User: What surface of this Lachnospiraceae DNA methylase does the nanobody cover?

Target: MRKYKLISALAEETAKEVVRNEESWRRYLNTASRLYKYPFKEQLLIYAQRPDATACASIEIWNEKMHCWVNKGAKGIALIDEDSFSGLKYVFDISDVHKARKIGQFPNLWEMREEHMEAVISRLEKTYGDTDREAGFVGRIREIAGRIAEDCYKELTVLRTISQSITRCRLQP

Starting nanobody: QVQLQESGGGLVQPGGSLRLSCAASGSTEGLLLRGWYRQPPGKQREWVATILFFGSILYADSVKGRFAISRDNAKNTVYLQMNDLKPEDTAVYYCNAGLVDEESWGQGTQVTVSS

A model of the two together, with the target as the first chain:
């Protein structure tokens, strides 16, 4: 399926670019921190397609649980869903929906605060392994993302490991 | 809004080569994909090749090894080098650009491969 191939390639390409330097990581983390409930691959695809996203859900969840409707002409954010017929599923950001006139309600937007940072790291560490507490929030997220890219994109691992070693040396005072 | 203009089409003999160009103007920042489609006579438009924002390239199986997509970011132009052309490559070739679900299209350029 052509669109599935494009979305898969976009995920691979974005993973490579996110790890290139600290600026790329910071831009990614602005998006990913708001999307803490999504797995890394889905956060990556949302970032690539809509870096300003704040709250995403399927059209079914928007309609049935939030009583919101997707705006006419809005385009979905494509995610990989290996179990679906097309291999894809779609989510829509809160900016692409509107409330039903009397019964619709938006979710409360969550902002990451210091008290939430350790919970995010702990959740990721359960899946992707322990991180160095002294690296700080950004450094620990980079470590986890490097592991995910390594696990998912083996052909990229050798080049990324060399590049990450160089980048880590450049970013440490 | 992105505006796209194809050029480089024409008549060529089987086994020949052509290079198509697609110049983009307008709001060209942040385009995730640039690509080529074609519409053979009496058939539906079919995908040919795509180049992604950071340079990853994908080809349809029918053109792999014969066609090469490339780009010149300074000129906002994407190219399709078509080699070893066959009569079945005869089509109107369209370039596109945009986001995954929101793409702009050029007007098309005719490529005819015949003896």
């Amino acid at each position: 399926m052509r669109k599935y191939k494009l979305i898969s390639a976009l995920a691979e390409e974005t993973a490579k670019e996110v790890v290139r330097n600290e600026e790329s990581w910071r831009r990614y983390l602005n998006t990913a921190s708001r999307l803490y409930k999504y797995p890394f691959k889905e956060q990556l695809l949302i970032y690539a397609q809509r870096p300003d996203a704040t709250a995403c859900a399927s059209i079914e969840i928007w309609n049935e649980k939030m009583h919101c409707w997707v705006n006419k002409g809005a385009k979905g954010i494509a995610l990989i869903d290996e179990d679906s017929f097309s291999g894809l599923k779609y989510v829509f950001d809160i900016s692409d929906v509107h409330k039903a006139r009397k019964i619709g309600q938006f979710p409360n937007l969550w902002e990451m605060r210091e008290e939430h940072m350790e919970a995010v790291i702990s959740r990721l560490e359960k899946t992707y392994g322990d991180t160095d507490r002294e690296a700080g929030f950004v450094g620990r997220i980079r470590e986890i993302a490097g592991r995910i890219a390594e696990d998912c994109y083996k052909e990229l691992t050798v080049l990324r490991t060399i590049s990450q070693s160089i980048t880590r040396c450049r970013l440490q005072p | 809004q992105v505006q796209l203009q194809e050029s480089g089409g024409g008549l060529v003999q089987p086994g020949g080569s052509l290079r198509l160009s697609c110049a983009a103007s307008g709001s060209t920042e942040g385009l995730l994909l640039r690509g080529w489609y074609r519409q053979p006579p009496g058939k539906q438009r079919e995908w040919v090749a795509t180049i992604l924002f950071f340079g990853s390239i994908l080809y349809a199986d029918s053109v792999k090894g014969r066609f090469a997509i490339s780009r010149d970011n300074a000129k906002n132009t994407v190219y399709l080098q078509m080699n070893d052309l066959k009569p079945e490559d005869t089509a109107v070739y369209y370039c596109n650009a945009g986001l995954v679900d929101e793409e702009s299209w050029g007007q098309g350029t005719q490529v005819t491969v015949s003896s």

Model: It covers the target's first helix, from Lys3 to Glu17, along with Gln49 and Lys75. The nanobody's CDR2 loop lies against Ala9, Glu13 and Glu17, CDR1 touches Gln49, and CDR3 reaches Lys3, Ile7 and Lys75. Numbering runs sequentially along each chain, without an antibody scheme. The structures are all computed, so every effect on binding is a prediction too.

User: What does the mutation G55L in CDR2 do?

Model: Predicted binding is greatly reduced. Gly55 donates a backbone hydrogen bond to the target's Glu13, and with leucine there is no reliable pose. The loop may need a backbone shape that glycine adopts most easily.

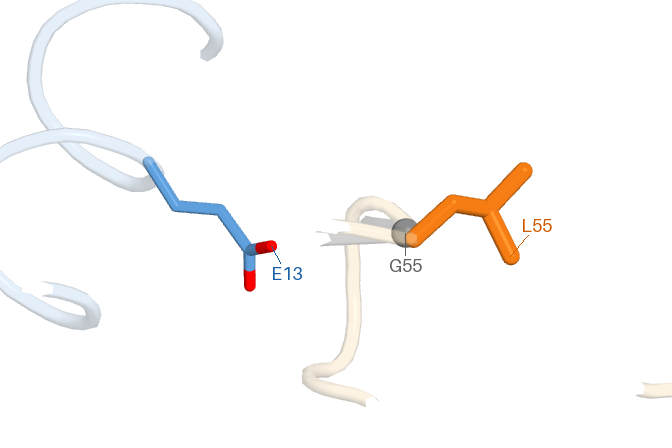
G55L, overlaid on the earlier pose by Glu13, with the old side chain gray, the new one orange and target residues blue. The close-ups each come from a single predicted structure, whose polar contacts are dashed; only those that persist from model to model count as bonds in the text.

User: And F54H, next door?

Model: This design is a far poorer predicted binder. Phe54 rests on the target's Glu13 and Glu17, while the histidine version cannot be placed with confidence. A smaller, more polar ring may cover their carbon stems less well.

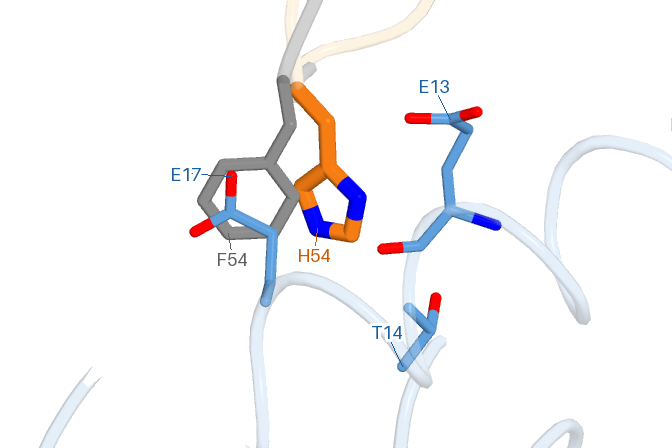
F54H beside target Glu13, Thr14 and Glu17.

User: What about F53N in the same loop?

Model: Predicted binding is improved, making this the best design so far. Either residue bonds to the target's Glu13 through its backbone. The new contacts are in CDR3, where Asp101 packs against and hydrogen-bonds to the target's Tyr90, so local contacts don't explain the gain.

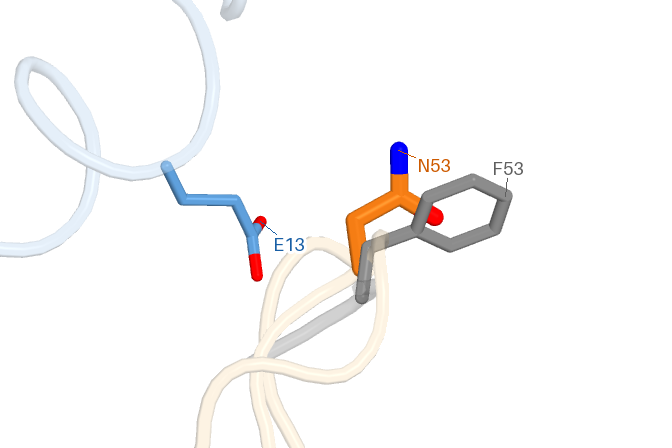
F53N next to target Glu13.

User: Suppose L52V and L58I are added in CDR2?

Model: The pair is expected to hurt. Leu52 lies on the target's Ala9, Leu10 and Glu13, and Leu58 on Ala9, but the variant's pose is uncertain. Side chains that branch nearer the backbone may fit this helix less well.

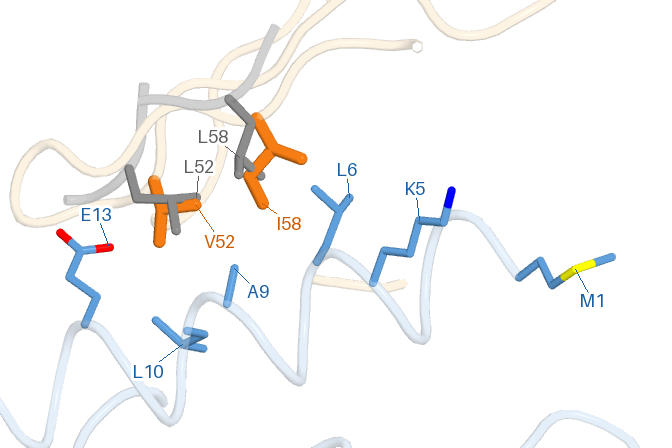
L52V and L58I along the target helix around Leu6, Ala9, Leu10 and Glu13.

User: How does N53R compare?

Model: Predicted binding is essentially unchanged, and Asn53 stays. Arginine keeps the backbone bond to the target's Glu13 and adds nothing, while the binder's Asp101 stops packing against Tyr90. Positive charge alone seems to offer little here.

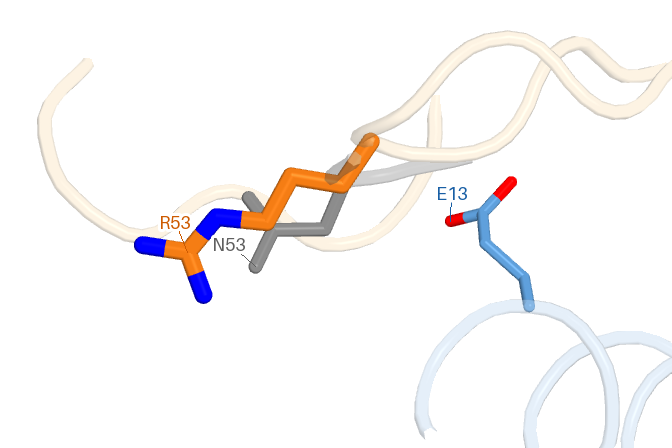
N53R near target Glu13.

User: And two aspartates, N53D and F54D?

Model: They sharply diminish predicted binding. No dependable pose remains to replace the backbone bonds to the target's Glu13 or the ring's packing. Acids beside the target's Glu13 and Glu17 are probably repelled, though losing the ring could also account for it.

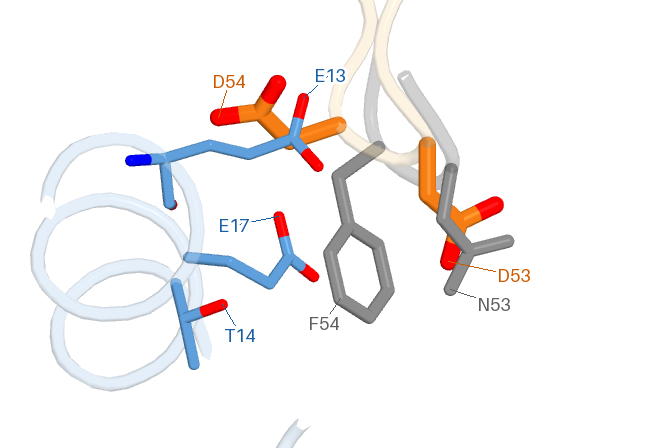
N53D and F54D, overlaid on the earlier pose by target Glu13, Thr14 and Glu17.

User: What happens with N53K plus D101Q in CDR3?

Model: Predicted binding is greatly improved, and both mutations enter the best design so far. Lys53 keeps its bond to the target's Glu13 and adds one to the Ala48 backbone. Gln101 gives up aspartate's salt bridge with the target's Lys3 and hydrogen bond to Tyr90, but packs against Lys75 and Tyr90 and bonds to the Gly76 backbone. The binder's Phe54 and Val100 also pick up Thr14 and Ala78, respectively. Longer polar side chains may help by reaching target backbone, though the credit can't be divided.

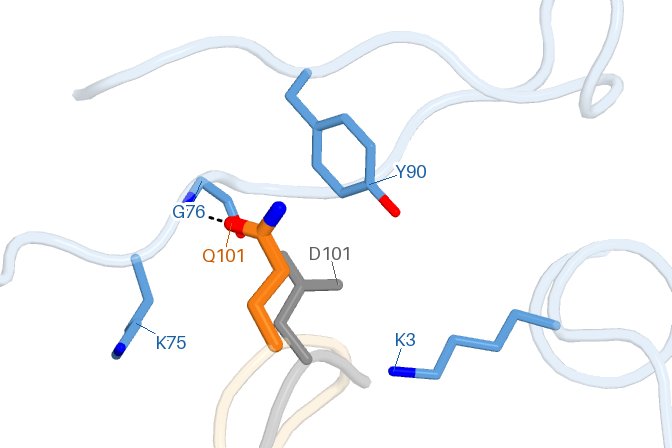
D101Q among target Lys3, Lys75, Gly76 and Tyr90.

User: What about L33P in CDR1 with F54Y?

Model: The result is a much poorer predicted binder. Leu33 only grazes the target's Leu6, proline makes no lasting contact, and Tyr54 misses Thr14. The binder's Trp47 and Leu99 now meet Leu6, but Leu32 leaves Gln49 and Val100 leaves Lys3 and Ile7. Proline may distort CDR1 and shift the fit.

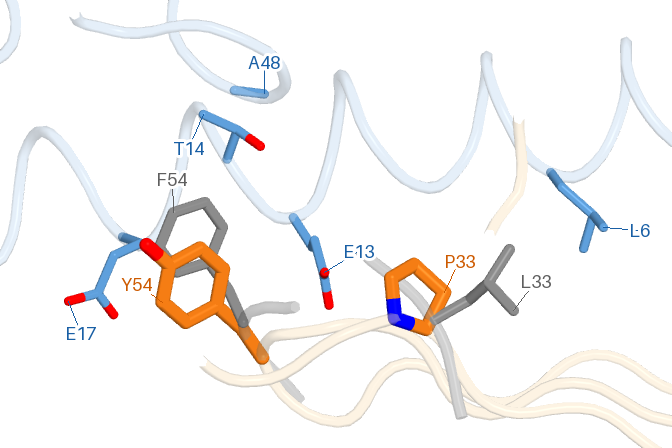
L33P and F54Y with target Leu6, Glu13, Thr14 and Glu17.

User: And G55H with E102Y in CDR3?

Model: Predicted binding is reduced. His55 retains the backbone bond to the target's Glu13, and Tyr102 rests against Lys75 as glutamate does. The contacts don't explain the drop, though loop strain or the lost negative charge could.

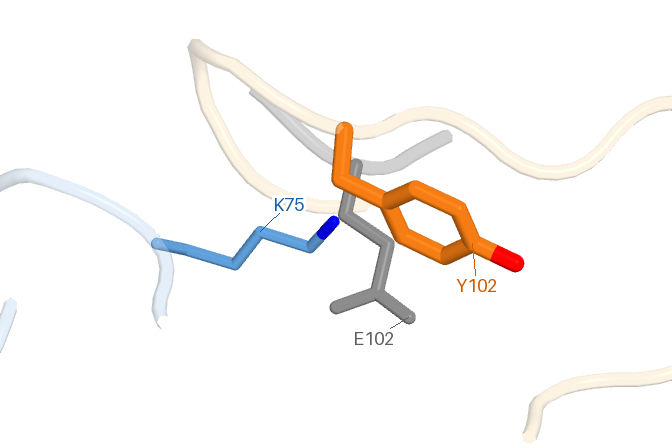
E102Y beside target Lys75.

User: How does S56Y in CDR2 fare?

Model: It is expected to hurt. Ser56 bonds to the target's Glu13 through both backbone and hydroxyl. Tyrosine keeps the backbone bond and gains packing on Ala9, which apparently doesn't repay the loss of a short, well-placed donor.

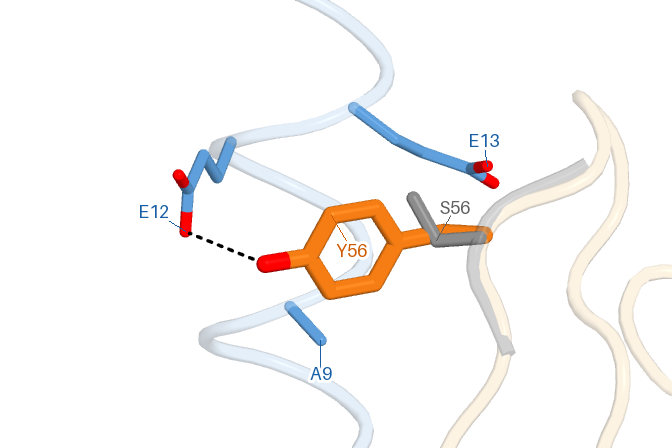
S56Y near target Ala9, Glu12 and Glu13.

User: What if K53R accompanies F54Y?

Model: That diminishes predicted binding. Arg53 lacks lysine's bond to the target's Ala48, Tyr54 again misses Thr14, and the binder's Gln101 loses its bond to Gly76. Even similar side chains seem to disturb this fit.

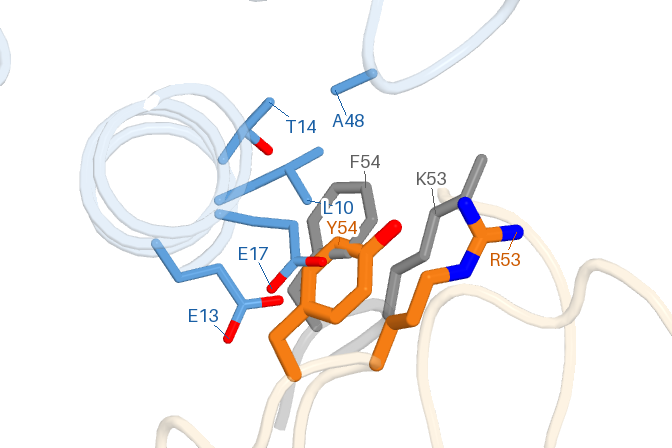
K53R and F54Y around target Glu13, Thr14, Glu17 and Ala48.

User: And K53L with L58I?

Model: This is a poorer predicted binder. Leu53 has no side-chain donor for the target's Ala48 backbone. Ile58 adds Leu6 to its Ala9 contact and the binder's Val100 packs against Lys3, but these gains seem not to replace the lost bond.

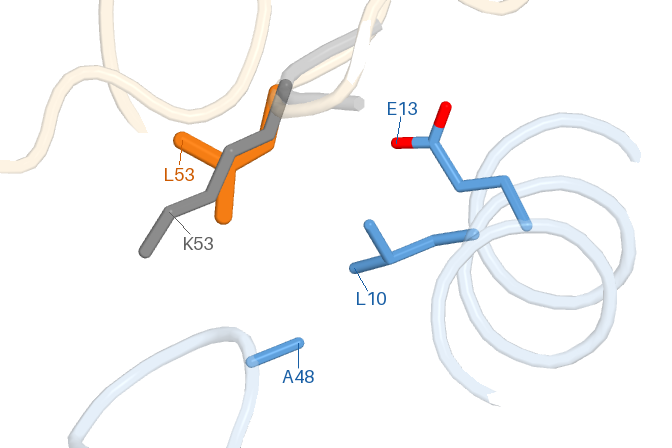
K53L near target Leu10, Glu13 and Ala48.

User: What do Q101D and E102G do in CDR3?

Model: Together they reduce predicted binding. Asp101 restores the salt bridge with the target's Lys3 but loses Gly76 and Lys75, and Gly102 scarcely reaches Lys75. That salt bridge appears not to make up for releasing the Lys75 region.

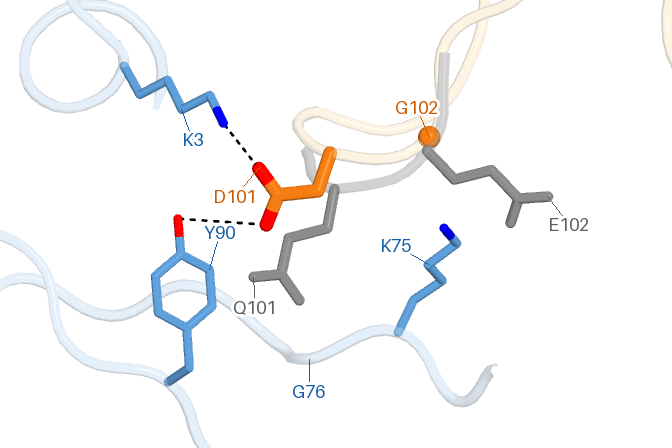
Q101D and E102G facing target Lys3, Lys75, Gly76 and Tyr90.

User: How about F54R with S56N?

Model: Predicted binding falls steeply. Arg54 might seem suited to the target's glutamates, but it loses Thr14 and sits near the target's Arg20, a likely repulsion. Asn56 keeps only its backbone bond to Glu13. The binder's Gln101 gains a bond to Lys3, while Lys53, Gly55 and Val100 each lose one.

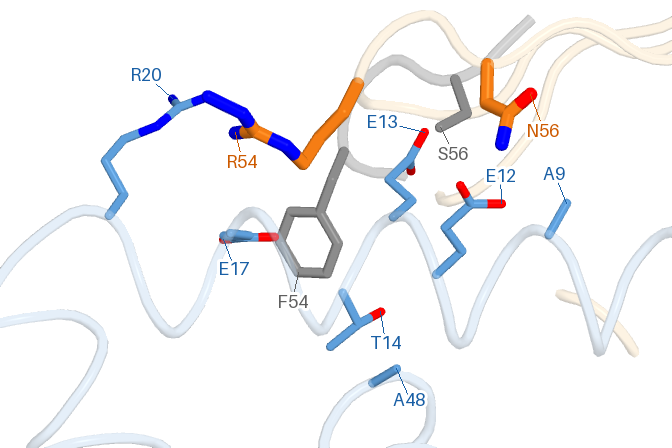
F54R and S56N by target Glu13, Thr14, Glu17 and Arg20.

User: What does L32Q in CDR1 do?

Model: It is expected to hurt. Leucine's packing on the target's Gln49 gives way to a hydrogen bond with the Ala48 backbone. The binder's Glu103 gains a salt bridge with Arg2, while Val100 leaves Ala78. Nonpolar packing seems worth more here than a new polar bond.

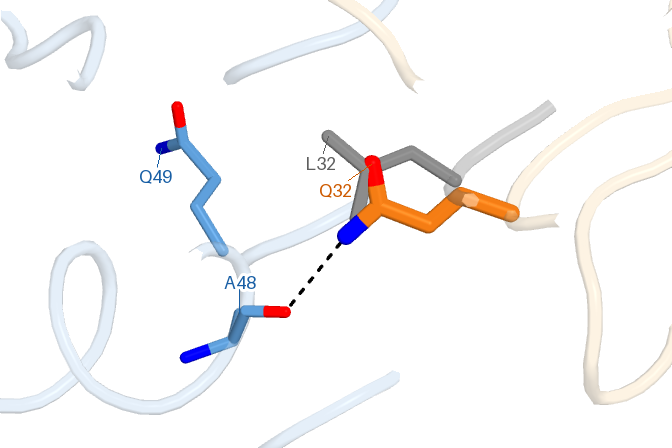
L32Q beside target Ala48 and Gln49.

User: And L33F with V100A in CDR3?

Model: They boost predicted binding, and both join the best design so far. Phe33 packs against the target's Leu6, which leucine only brushes. Ala100 gives up Ile7 and Ala78 but keeps its backbone bond to Lys3. The binder's Tyr37 and Thr50 engage Met1, and Glu103 forms a salt bridge with Lys3, though Leu58 leaves Ala9. Enlarging one side chain while trimming another may reseat the start of the helix, but neither mutation is tested alone.

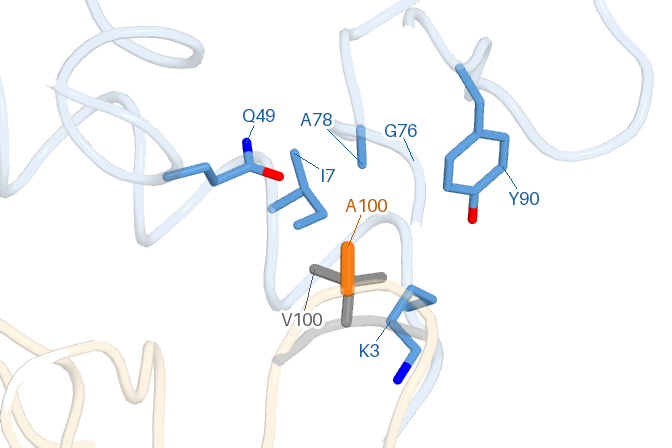
V100A near target Lys3, Ile7 and Ala78.

User: What about F54G with G55R?

Model: Predicted binding is reduced. Gly54 keeps its backbone bond to the target's Glu13 but loses all the ring's packing, and Arg55 hardly meets Glu13. The binder's Lys53 trades its Glu13 bond for contact with Leu10, and Gln101 leaves Lys75. The loop's hold on the glutamate seems to loosen.

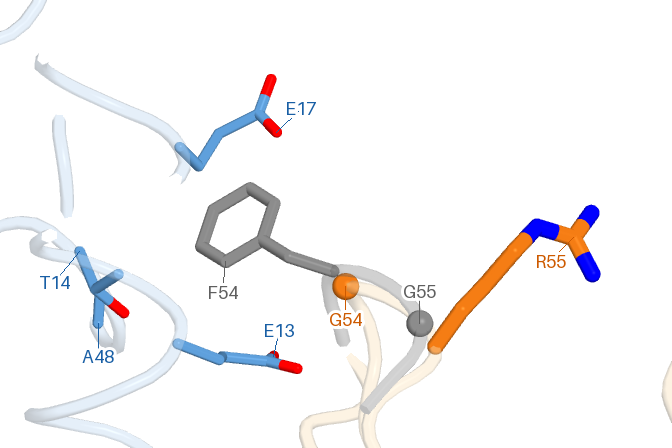
F54G and G55R by target Glu13, Thr14 and Glu17.

User: And E102D in CDR3?

Model: Predicted binding stays about the same, so Glu102 remains. Both acids rest against the target's Lys75, suggesting that the shorter reach is tolerated.

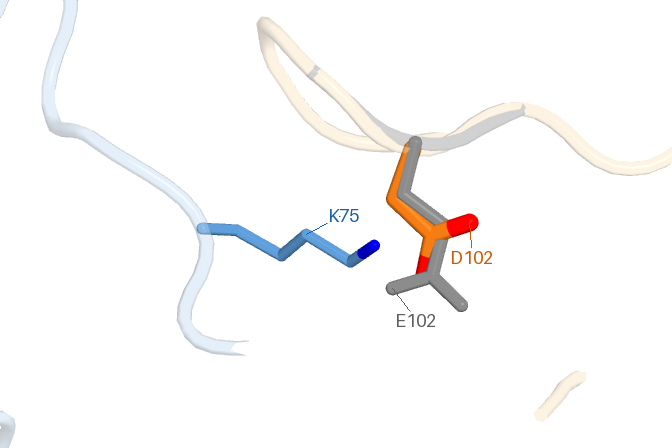
E102D beside target Lys75.

User: Which design is best overall?

Model: The one carrying L33F, F53K, V100A and D101Q is a far better predicted binder than the start, with a confidently modeled interface.

Final nanobody: QVQLQESGGGLVQPGGSLRLSCAASGSTEGLLFRGWYRQPPGKQREWVATILKFGSILYADSVKGRFAISRDNAKNTVYLQMNDLKPEDTAVYYCNAGLAQEESWGQGTQVTVSS

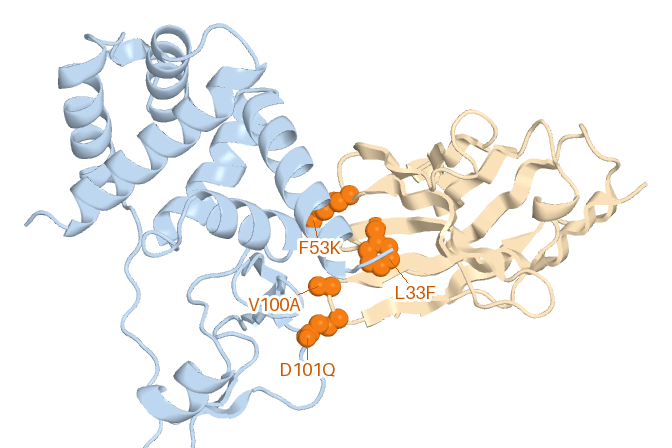
The final complex, with the target pale blue, the binder pale orange and side chains that differ from the start as orange spheres.

User: What does this target want from a binder?

Model: The predictions favor a CDR2 loop that surrounds the target's Glu13 with backbone hydrogen bonds from binder positions 53 to 56. They favor lysine at 53 to reach the Ala48 backbone, phenylalanine at 54 over Thr14 and Glu17, glycine at 55 and serine's small hydroxyl at 56.

Around that loop, they favor nonpolar packing from the binder's Leu32 on Gln49, Phe33 on Leu6 and Leu52 on Ala9, with framework residues covering Met1. In CDR3, the favored arrangement has alanine at 100 alongside Phe33, glutamine at 101 reaching the target's Gly76 and Tyr90, and acids at 102 and 103 facing Lys75 and Lys3.

The clearest things to avoid are histidine at binder position 54, leucine at 55, tyrosine at 56 and glutamine at 32. Proline at 33 and charged residues at 54 also look unfavorable, though they appear only in paired mutations.